# Fitting a nanobody to a sulfocyanin-like domain

The surface this nanobody covers is made mostly of loops. One carries methionines, alanines and backbone groups open to hydrogen bonding, while its neighbors mix valines and prolines with acidic and polar side chains. It belongs to a sulfocyanin-like C-terminal domain-containing protein from *Mesorhizobium*.

Target sequence: MIWRKDGGWCHEQYDNWEVERFRCLPEENVMKTISRRAALGLAAAMLMAGSAGAVQAAAIVQISLWDKGASAEMPMGLAYAAPGIDFSKATMGIKASPGTVKAGEVTFNVKNDSKDTVHEMIVMYLADPGKPLPYVEAENRVDEDKAGDKGEVSELDPGKSGTLTVELKAGKYLLICNVPGHYGAGMWAEFTVDP

Starting nanobody: QLQLVESGGGLVQAGGSLRLSCTASGSTNPMGWFRQGPGKEREFVAYISRSGDDTYYADSVKGRFTISRDNAKNTLYLQMNSLKSEDTAVYYCAARTFELLYWVLVWGKGTRVTVSS

Predicted structure:
């Protein structure tokens, strides 16, 4: 069954235990684009005029959701802050370009570069950097209600793209894929927002 | 569709041992054991990679339980030693296999372990 919710289209999904789960496809939003020339001009003017009321140009971040294909190992023990983590074992991941931006409006252009696997991207604020995210063992995923979810590009089919524009304050963030099993397989990336 | 069948559960005295088995109807990627005690949520017990080279254990069972697999027989094992009453639960075999666009998690029906004092 397919229906519309929160700017996307949803469908039913069942696992082997007949637990009903719903997945929604992302809906592309109209996004603001700020030219490089405008950003440089604004930054220079703000510095010369003093410190109060500085206006920063919106940042644009390119996101690749990648994996090594359906024949690769599906590892565990690679969750954020896991003891003894060995990232050389990761077979899926998130690459952000750049990995650091200034506080303000941030636009994420997210592409699922996988050839065969659904992925997503959720922006999590890290209230306590270096500590594990709240996790639901039975669902094999992060507890999104308890983690600092700041926005997402919902599940993207292979090769598809989505866009997210959010206001981010300075701090440490984690970009994650919360499709069951992926976060524990290392599908996350640190992301920094500078003052 | 992939099917998982557990066996080896039963009644055992505290301090005793049991070995659980889980036979898969085909090849799988990683496999693991989960358990659900009375009135509790299902919790992770142990994981083993497809190759068998990497294993991970919940802190509550580390040093007492050993996970292993025999890929030629499509069989997963859990050797449980030094059993405690807290280990009383239904034990579930789980495996990941790739279907369509997802790494699907497949569950067995479970095998009951009761540890008496």
């Amino acid at each position: 069954m397919i229906w519309r919710k929160d700017g996307g289209w949803c469908h039913e999904q069942y696992d082997n235990w007949e637990v009903e789960r719903f997945r929604c496809l992302p809906e592309e939003n109209v996004m603001k684009t700020i030219s490089r020339r405008a950003a440089l001009g604004l930054a220079a003017a703000m510095l010369m005029a003093g410190s109060a009321g500085a206006v920063q140009a919106a940042a644009i971040v390119q996101i690749s959701l990648w994996d090594k294909g359906a024949s690769a190992e599906m590892p565990m023990g690679l969750a954020y802050a896991a003891p003894g983590i060995d990232f050389s074992k990761a077979t899926m991941g998130i690459k952000a370009s750049p990995g650091t931006v200034k506080a303000g409006e941030v636009t994420f252009n997210v592409k699922n570069d996988s050839k065969d696997t659904v992925h997503e991207m959720i922006v999590m604020y890290l209230a306590d950097p270096g500590k594990p995210l709240p996790y639901v063992e039975a669902e094999n995923r992060v507890d999104e209600d308890k983690a600092g979810d700041k926005g997402e590009v919902s599940e993207l089919d292979p090769g598809k793209s989505g866009t997210l524009t959010v206001e981010l304050k300075a701090g440490k963030y984690l970009l994650i894929c919360n499709v069951p099993g992926h976060y524990g397989a290392g599908m996350w990336a640190e992301f920094t927002v500078d003052p | 569709q992939l099917q998982l069948v557990e066996s080896g559960g039963g009644l055992v005295q505290a301090g005793g041992s049991l070995r659980l088995s889980c036979t898969a109807s085909g090849s799988t990627n990683p496999m693991g054991w989960f358990r659900q005690g009375p009135g509790k949520e299902r919790e992770f017990v142990a994981y083993i990679s497809r190759s068998g080279d990497d294993t991970y254990y919940a802190d509550s069972v580390k040093g007492r339980f050993t996970i292993s697999r025999d890929n030629a027989k499509n069989t997963l094992y859990l050797q449980m030693n030094s059993l405690k009453s807290e280990d009383t639960a239904v034990y579930y075999c789980a495996a990941r296999t790739f279907e369509l666009l997802y790494w699907v998690l497949v569950w067995g029906k479970g095998t009951r372990v009761t540890v008496s004092s």

Residues are numbered sequentially along each chain, not by an antibody scheme. Every structure here is computed, and every effect on binding reflects a prediction model's assessment of the interface, with nothing measured. Each mutant is built from the best design so far and compared with it.

## The tips of CDR2 and CDR3

What does S51Y do in the binder's CDR2 loop? It is predicted to be very damaging. S51 makes a backbone hydrogen bond to target E73, and with tyrosine there the nanobody cannot be placed reliably. A large ring may not fit this turn.

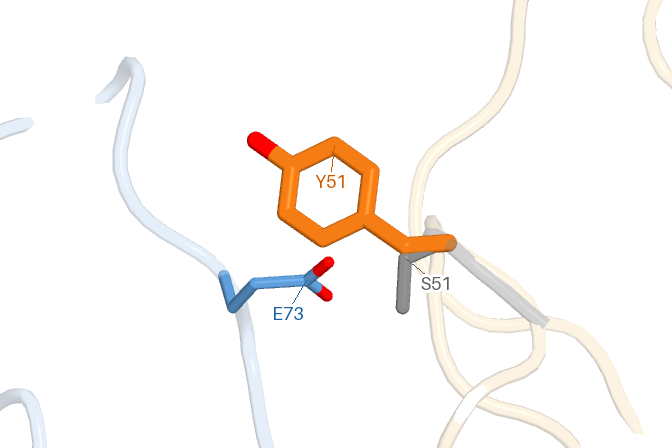
S51Y beside target E73, overlaid on the earlier pose, with the old side chain gray, the new one orange and target residues blue. Dashes in these pictures mark polar contacts in a single prediction; the discussion ignores those that don't recur across predictions.

How does L100S fare in CDR3? It comes out ahead in the prediction and is carried forward. Leucine and serine both only graze target D116, so the contacts do not explain the gain, though the binder shifts its position.

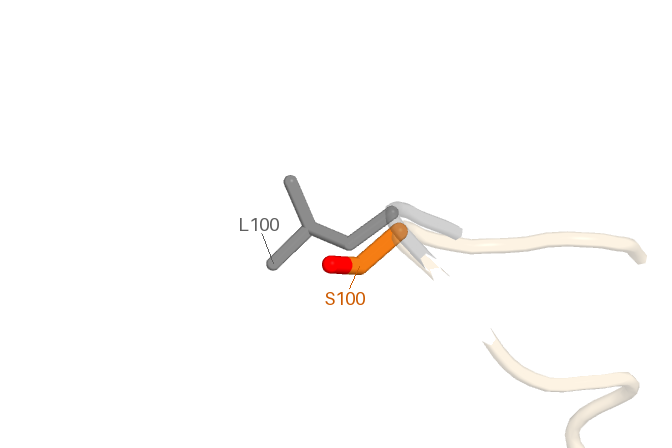
L100S, with no target residue near enough to be drawn.

What happens with R50H, back in CDR2? Predicted affinity is far lower. Binder R50 hydrogen bonds to the backbone of target S71 and uses its own backbone to bond with target E73. The mutant has no dependable binding mode, perhaps because histidine lacks arginine's reach.

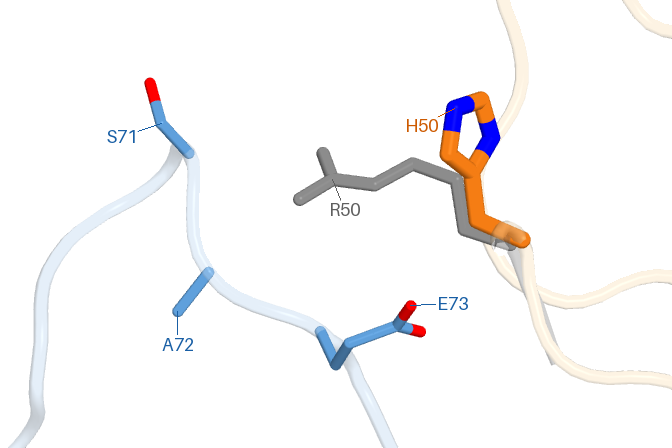
R50H overlaid on the earlier pose, with target S71, A72 and E73.

Where does S51V land? It falls far behind in the prediction. The complex becomes too uncertain to tell whether the bond to target E73 survives. Valine is much smaller than tyrosine but branches next to the backbone, so the two results suggest that this turn has little room for anything beyond serine.

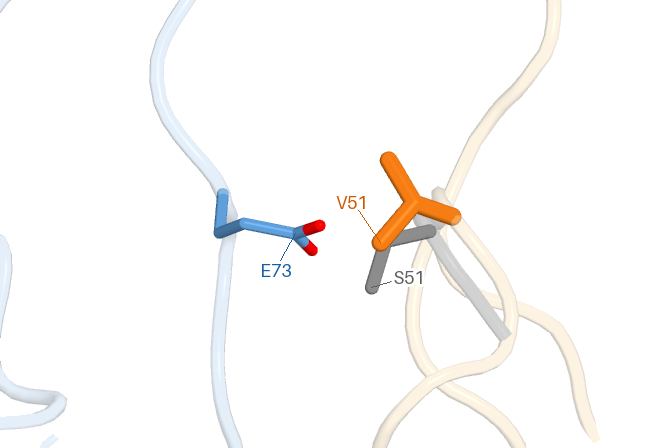
S51V overlaid on the earlier pose, beside target E73.

## Around the target's A70 to M74 loop

What is the effect of F98L in CDR3? The mutant is predicted to bind worse. Binder F98 rests against target A70, D116 and T117, bridging two loops. Leucine keeps A70 and D116 but loses T117, and as the binder moves, its D54 stops packing against target K89. The broad ring seems to span this gap better.

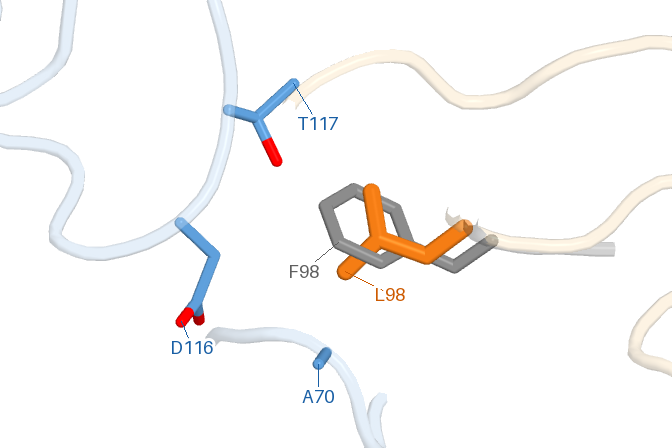
F98L with target A70, D116 and T117.

What if N29W in CDR1 is paired with R50Y? The pair is predicted to be very damaging. Binder N29 hydrogen bonds to the backbone of target A72 and M74, next to the stretch that R50 holds. With aromatics in place of these polar side chains, no credible complex emerges, and the blame cannot be divided between the mutations.

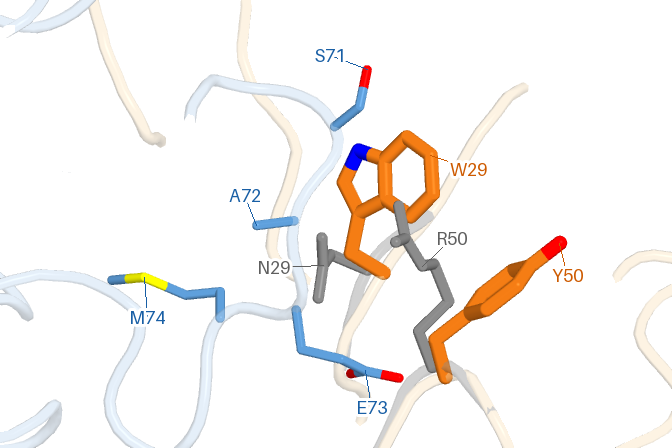
N29W and R50Y overlaid on the earlier pose, with target S71, A72, E73 and M74.

How about W103Y, which trades one CDR3 aromatic for another? It is predicted to bind far worse. Binder W103 lies against target A70 and M74, whereas the mutant's placement is uncertain. Tyrosine's smaller ring and polar tip probably cover this nonpolar patch less well.

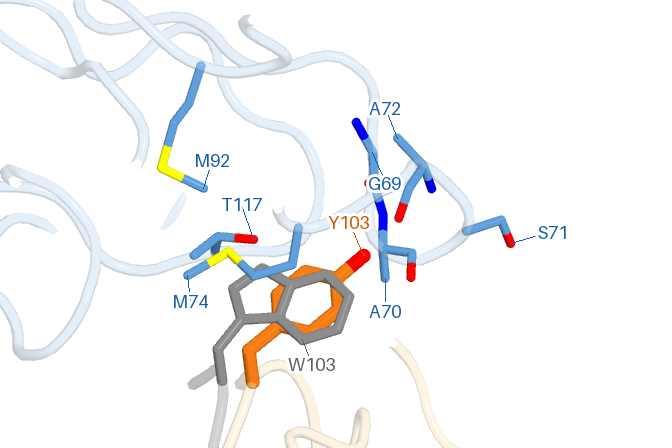
W103Y overlaid on the earlier pose, with target residues including A70, M74, M92 and T117.

What does R50F do? It comes out far behind in the prediction, with no trustworthy pose. Phenylalanine's side chain cannot donate the hydrogen bond that arginine gives to the backbone of target S71. Taken with the histidine and tyrosine mutants, this suggests that the site suits a long, flexible donor, whose positive charge may also help beside target E73.

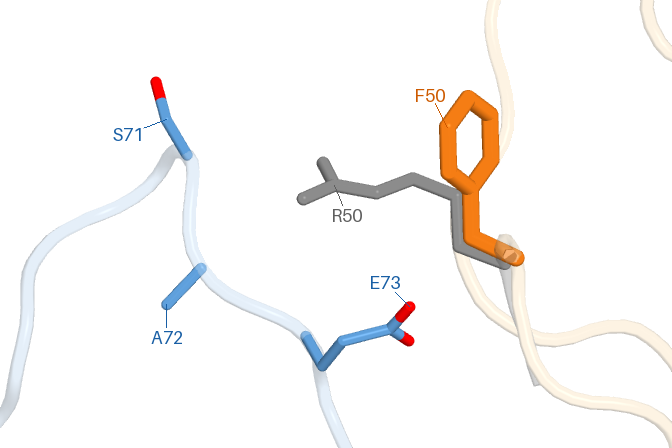
R50F overlaid on the earlier pose, with target S71, A72 and E73.

## CDR3 and the strand leading into CDR2

How does L101H change things in the middle of CDR3? Predicted affinity is higher, and the mutation joins L100S. Binder L101 packs against target V118 and P158 and pairs backbone to backbone with V118. In a shifted pose, histidine keeps that pairing and the P158 contact, while trading the V118 packing for packing on target D116 and a hydrogen bond to its backbone. A ring that can both pack and bond seems well matched to this partly polar spot.

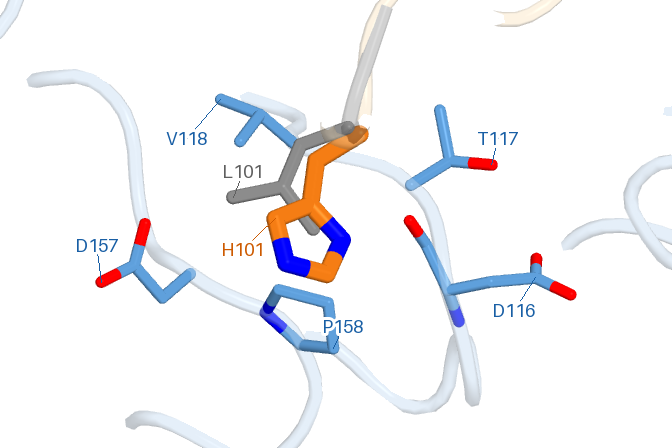
L101H with target D116, T117, V118, D157 and P158.

What follows from Y47G, which removes a whole side chain just before CDR2? It is predicted to be tolerated, with about the same result, and is not adopted. Binder Y47 hydrogen bonds to the backbone of target M74 and leans on target M76, which glycine hardly reaches. The binder resettles: its P30 meets M76, its F44 leaves that residue, and its S51 stops bonding to target E73. The new fit may offset the losses.

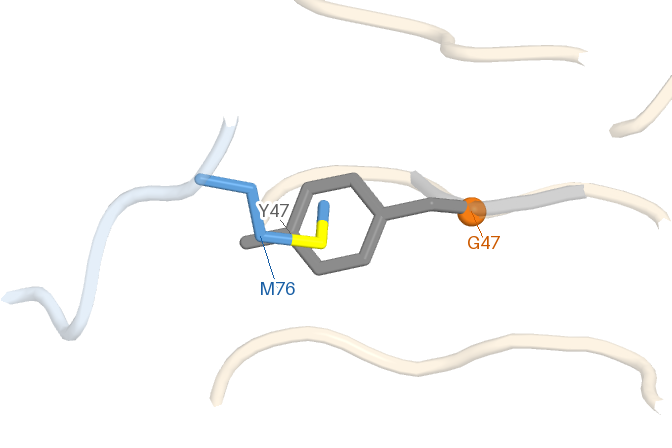
Y47G near target M76, with the old binder overlaid on the new pose.

What about F98L together with Y102L? This mutant is predicted to bind far worse. Binder L98 now only skims target A70, D116 and T117. Binder Y102 covers target V118, E155 and V179 and hydrogen bonds to E155, but leucine retains only the V118 contact. F98L is already unfavorable in an earlier background, and Y102L plausibly adds to the cost, though it is not tested alone.

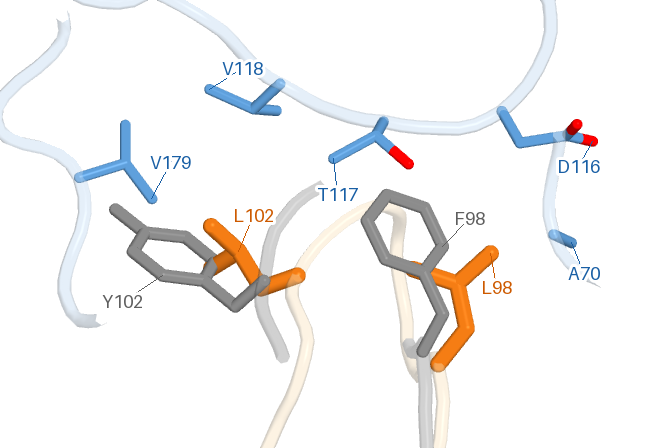
F98L and Y102L with target A70, D116, T117, V118 and V179, the old binder overlaid on the new pose.

And F98P? It is predicted to be very damaging, leaving no reliable arrangement of the two proteins. Proline removes the aromatic ring that sits on target A70, D116 and T117, and its constrained backbone may also distort CDR3.

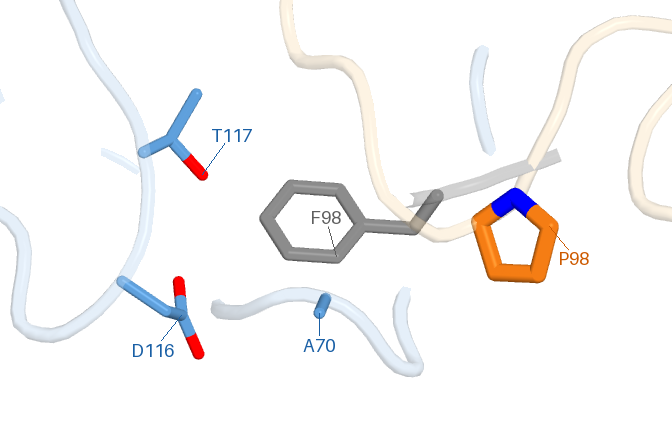
F98P overlaid on the earlier pose, with target A70, D116 and T117.

## The flanks of CDR2 and CDR3

What happens when Y47G is combined with R96F, at the base of CDR3? The pair is predicted to be advantageous, and both mutations are kept. In the best design so far, binder R96 only hydrogen bonds to target N140, whereas phenylalanine nestles against target M74, N140, P180 and G181. The rearrangement seen with Y47G recurs, and binder F34 and F44 gain contacts with target E137. Since Y47G alone is neutral, the ring's packing probably supplies the gain, although it may depend on the glycine.

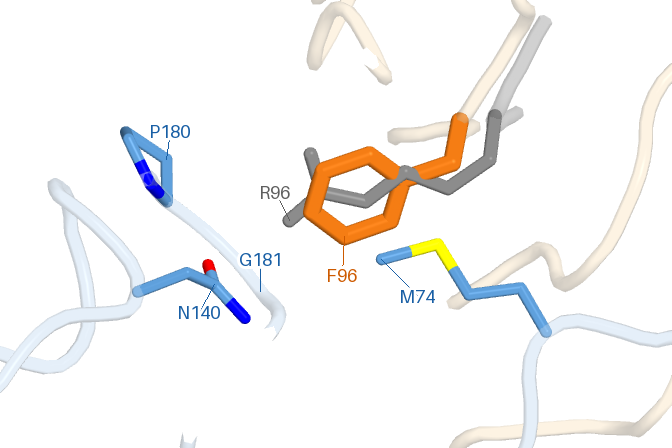
R96F with target M74, N140, P180 and G181.

How does S49Y fare in CDR2? Predicted affinity is much lower. Binder S49 merely brushes target E73 and M76, while tyrosine presses on target E73 and P75 and hydrogen bonds to the backbone of target K89. But the binder moves, so its N29 loses both bonding and packing with target M74, and its P30 leaves target M76. The new contacts appear to displace more valuable ones.

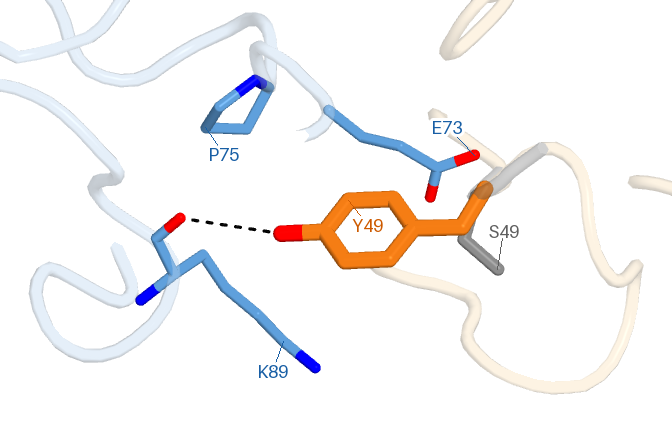
S49Y with target E73, P75 and K89, the old binder overlaid on the new pose.

What does L105Q do toward the end of CDR3? It is predicted to bind better and is retained. Leucine simply rests against target N140, whereas glutamine hydrogen bonds to it in an adjusted pose. An amide is likely a better partner for asparagine than a hydrocarbon is.

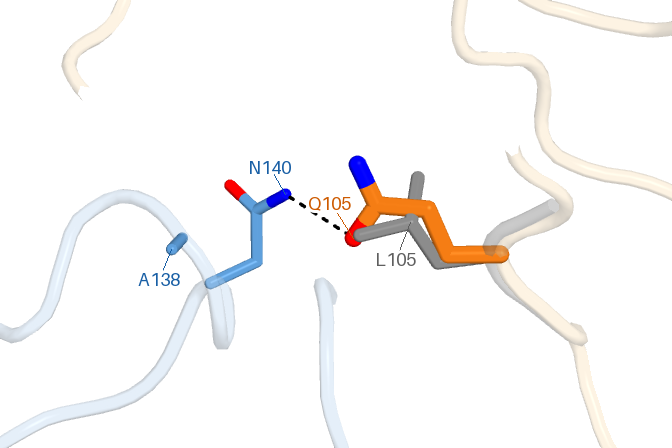
L105Q with target A138 and N140.

## The interface as a whole

The best design overall carries Y47G, R96F, L100S, L101H and L105Q, and is predicted to bind far better than the start.

Its sequence: QLQLVESGGGLVQAGGSLRLSCTASGSTNPMGWFRQGPGKEREFVAGISRSGDDTYYADSVKGRFTISRDNAKNTLYLQMNSLKSEDTAVYYCAAFTFESHYWVQVWGKGTRVTVSS

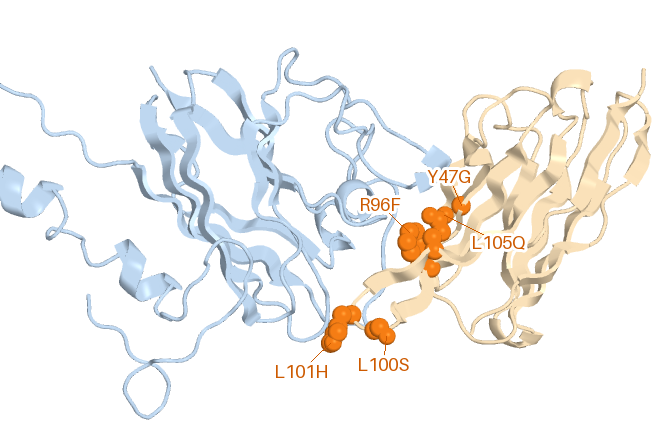
The final complex, with the target pale blue, the binder pale orange and side chains that differ from the start as orange spheres.

Along the target's S71 to M74 backbone, the predictions favor hydrogen bond donors, namely binder N29 and R50. For the nonpolar patches they favor aromatics: binder F96 and W103 against target M74, F98 across target A70 and T117, and probably Y102 on target V118 and V179. Beside target D116 and N140, they prefer binder H101 and Q105, which can hydrogen bond, to leucine. They also prefer serine to leucine at binder position 100 and accept glycine at 47.

On the binder, the predictions argue against rings at 50, smaller replacements for F98 or W103, and added bulk at S49 or S51, even when the larger side chain makes new contacts of its own.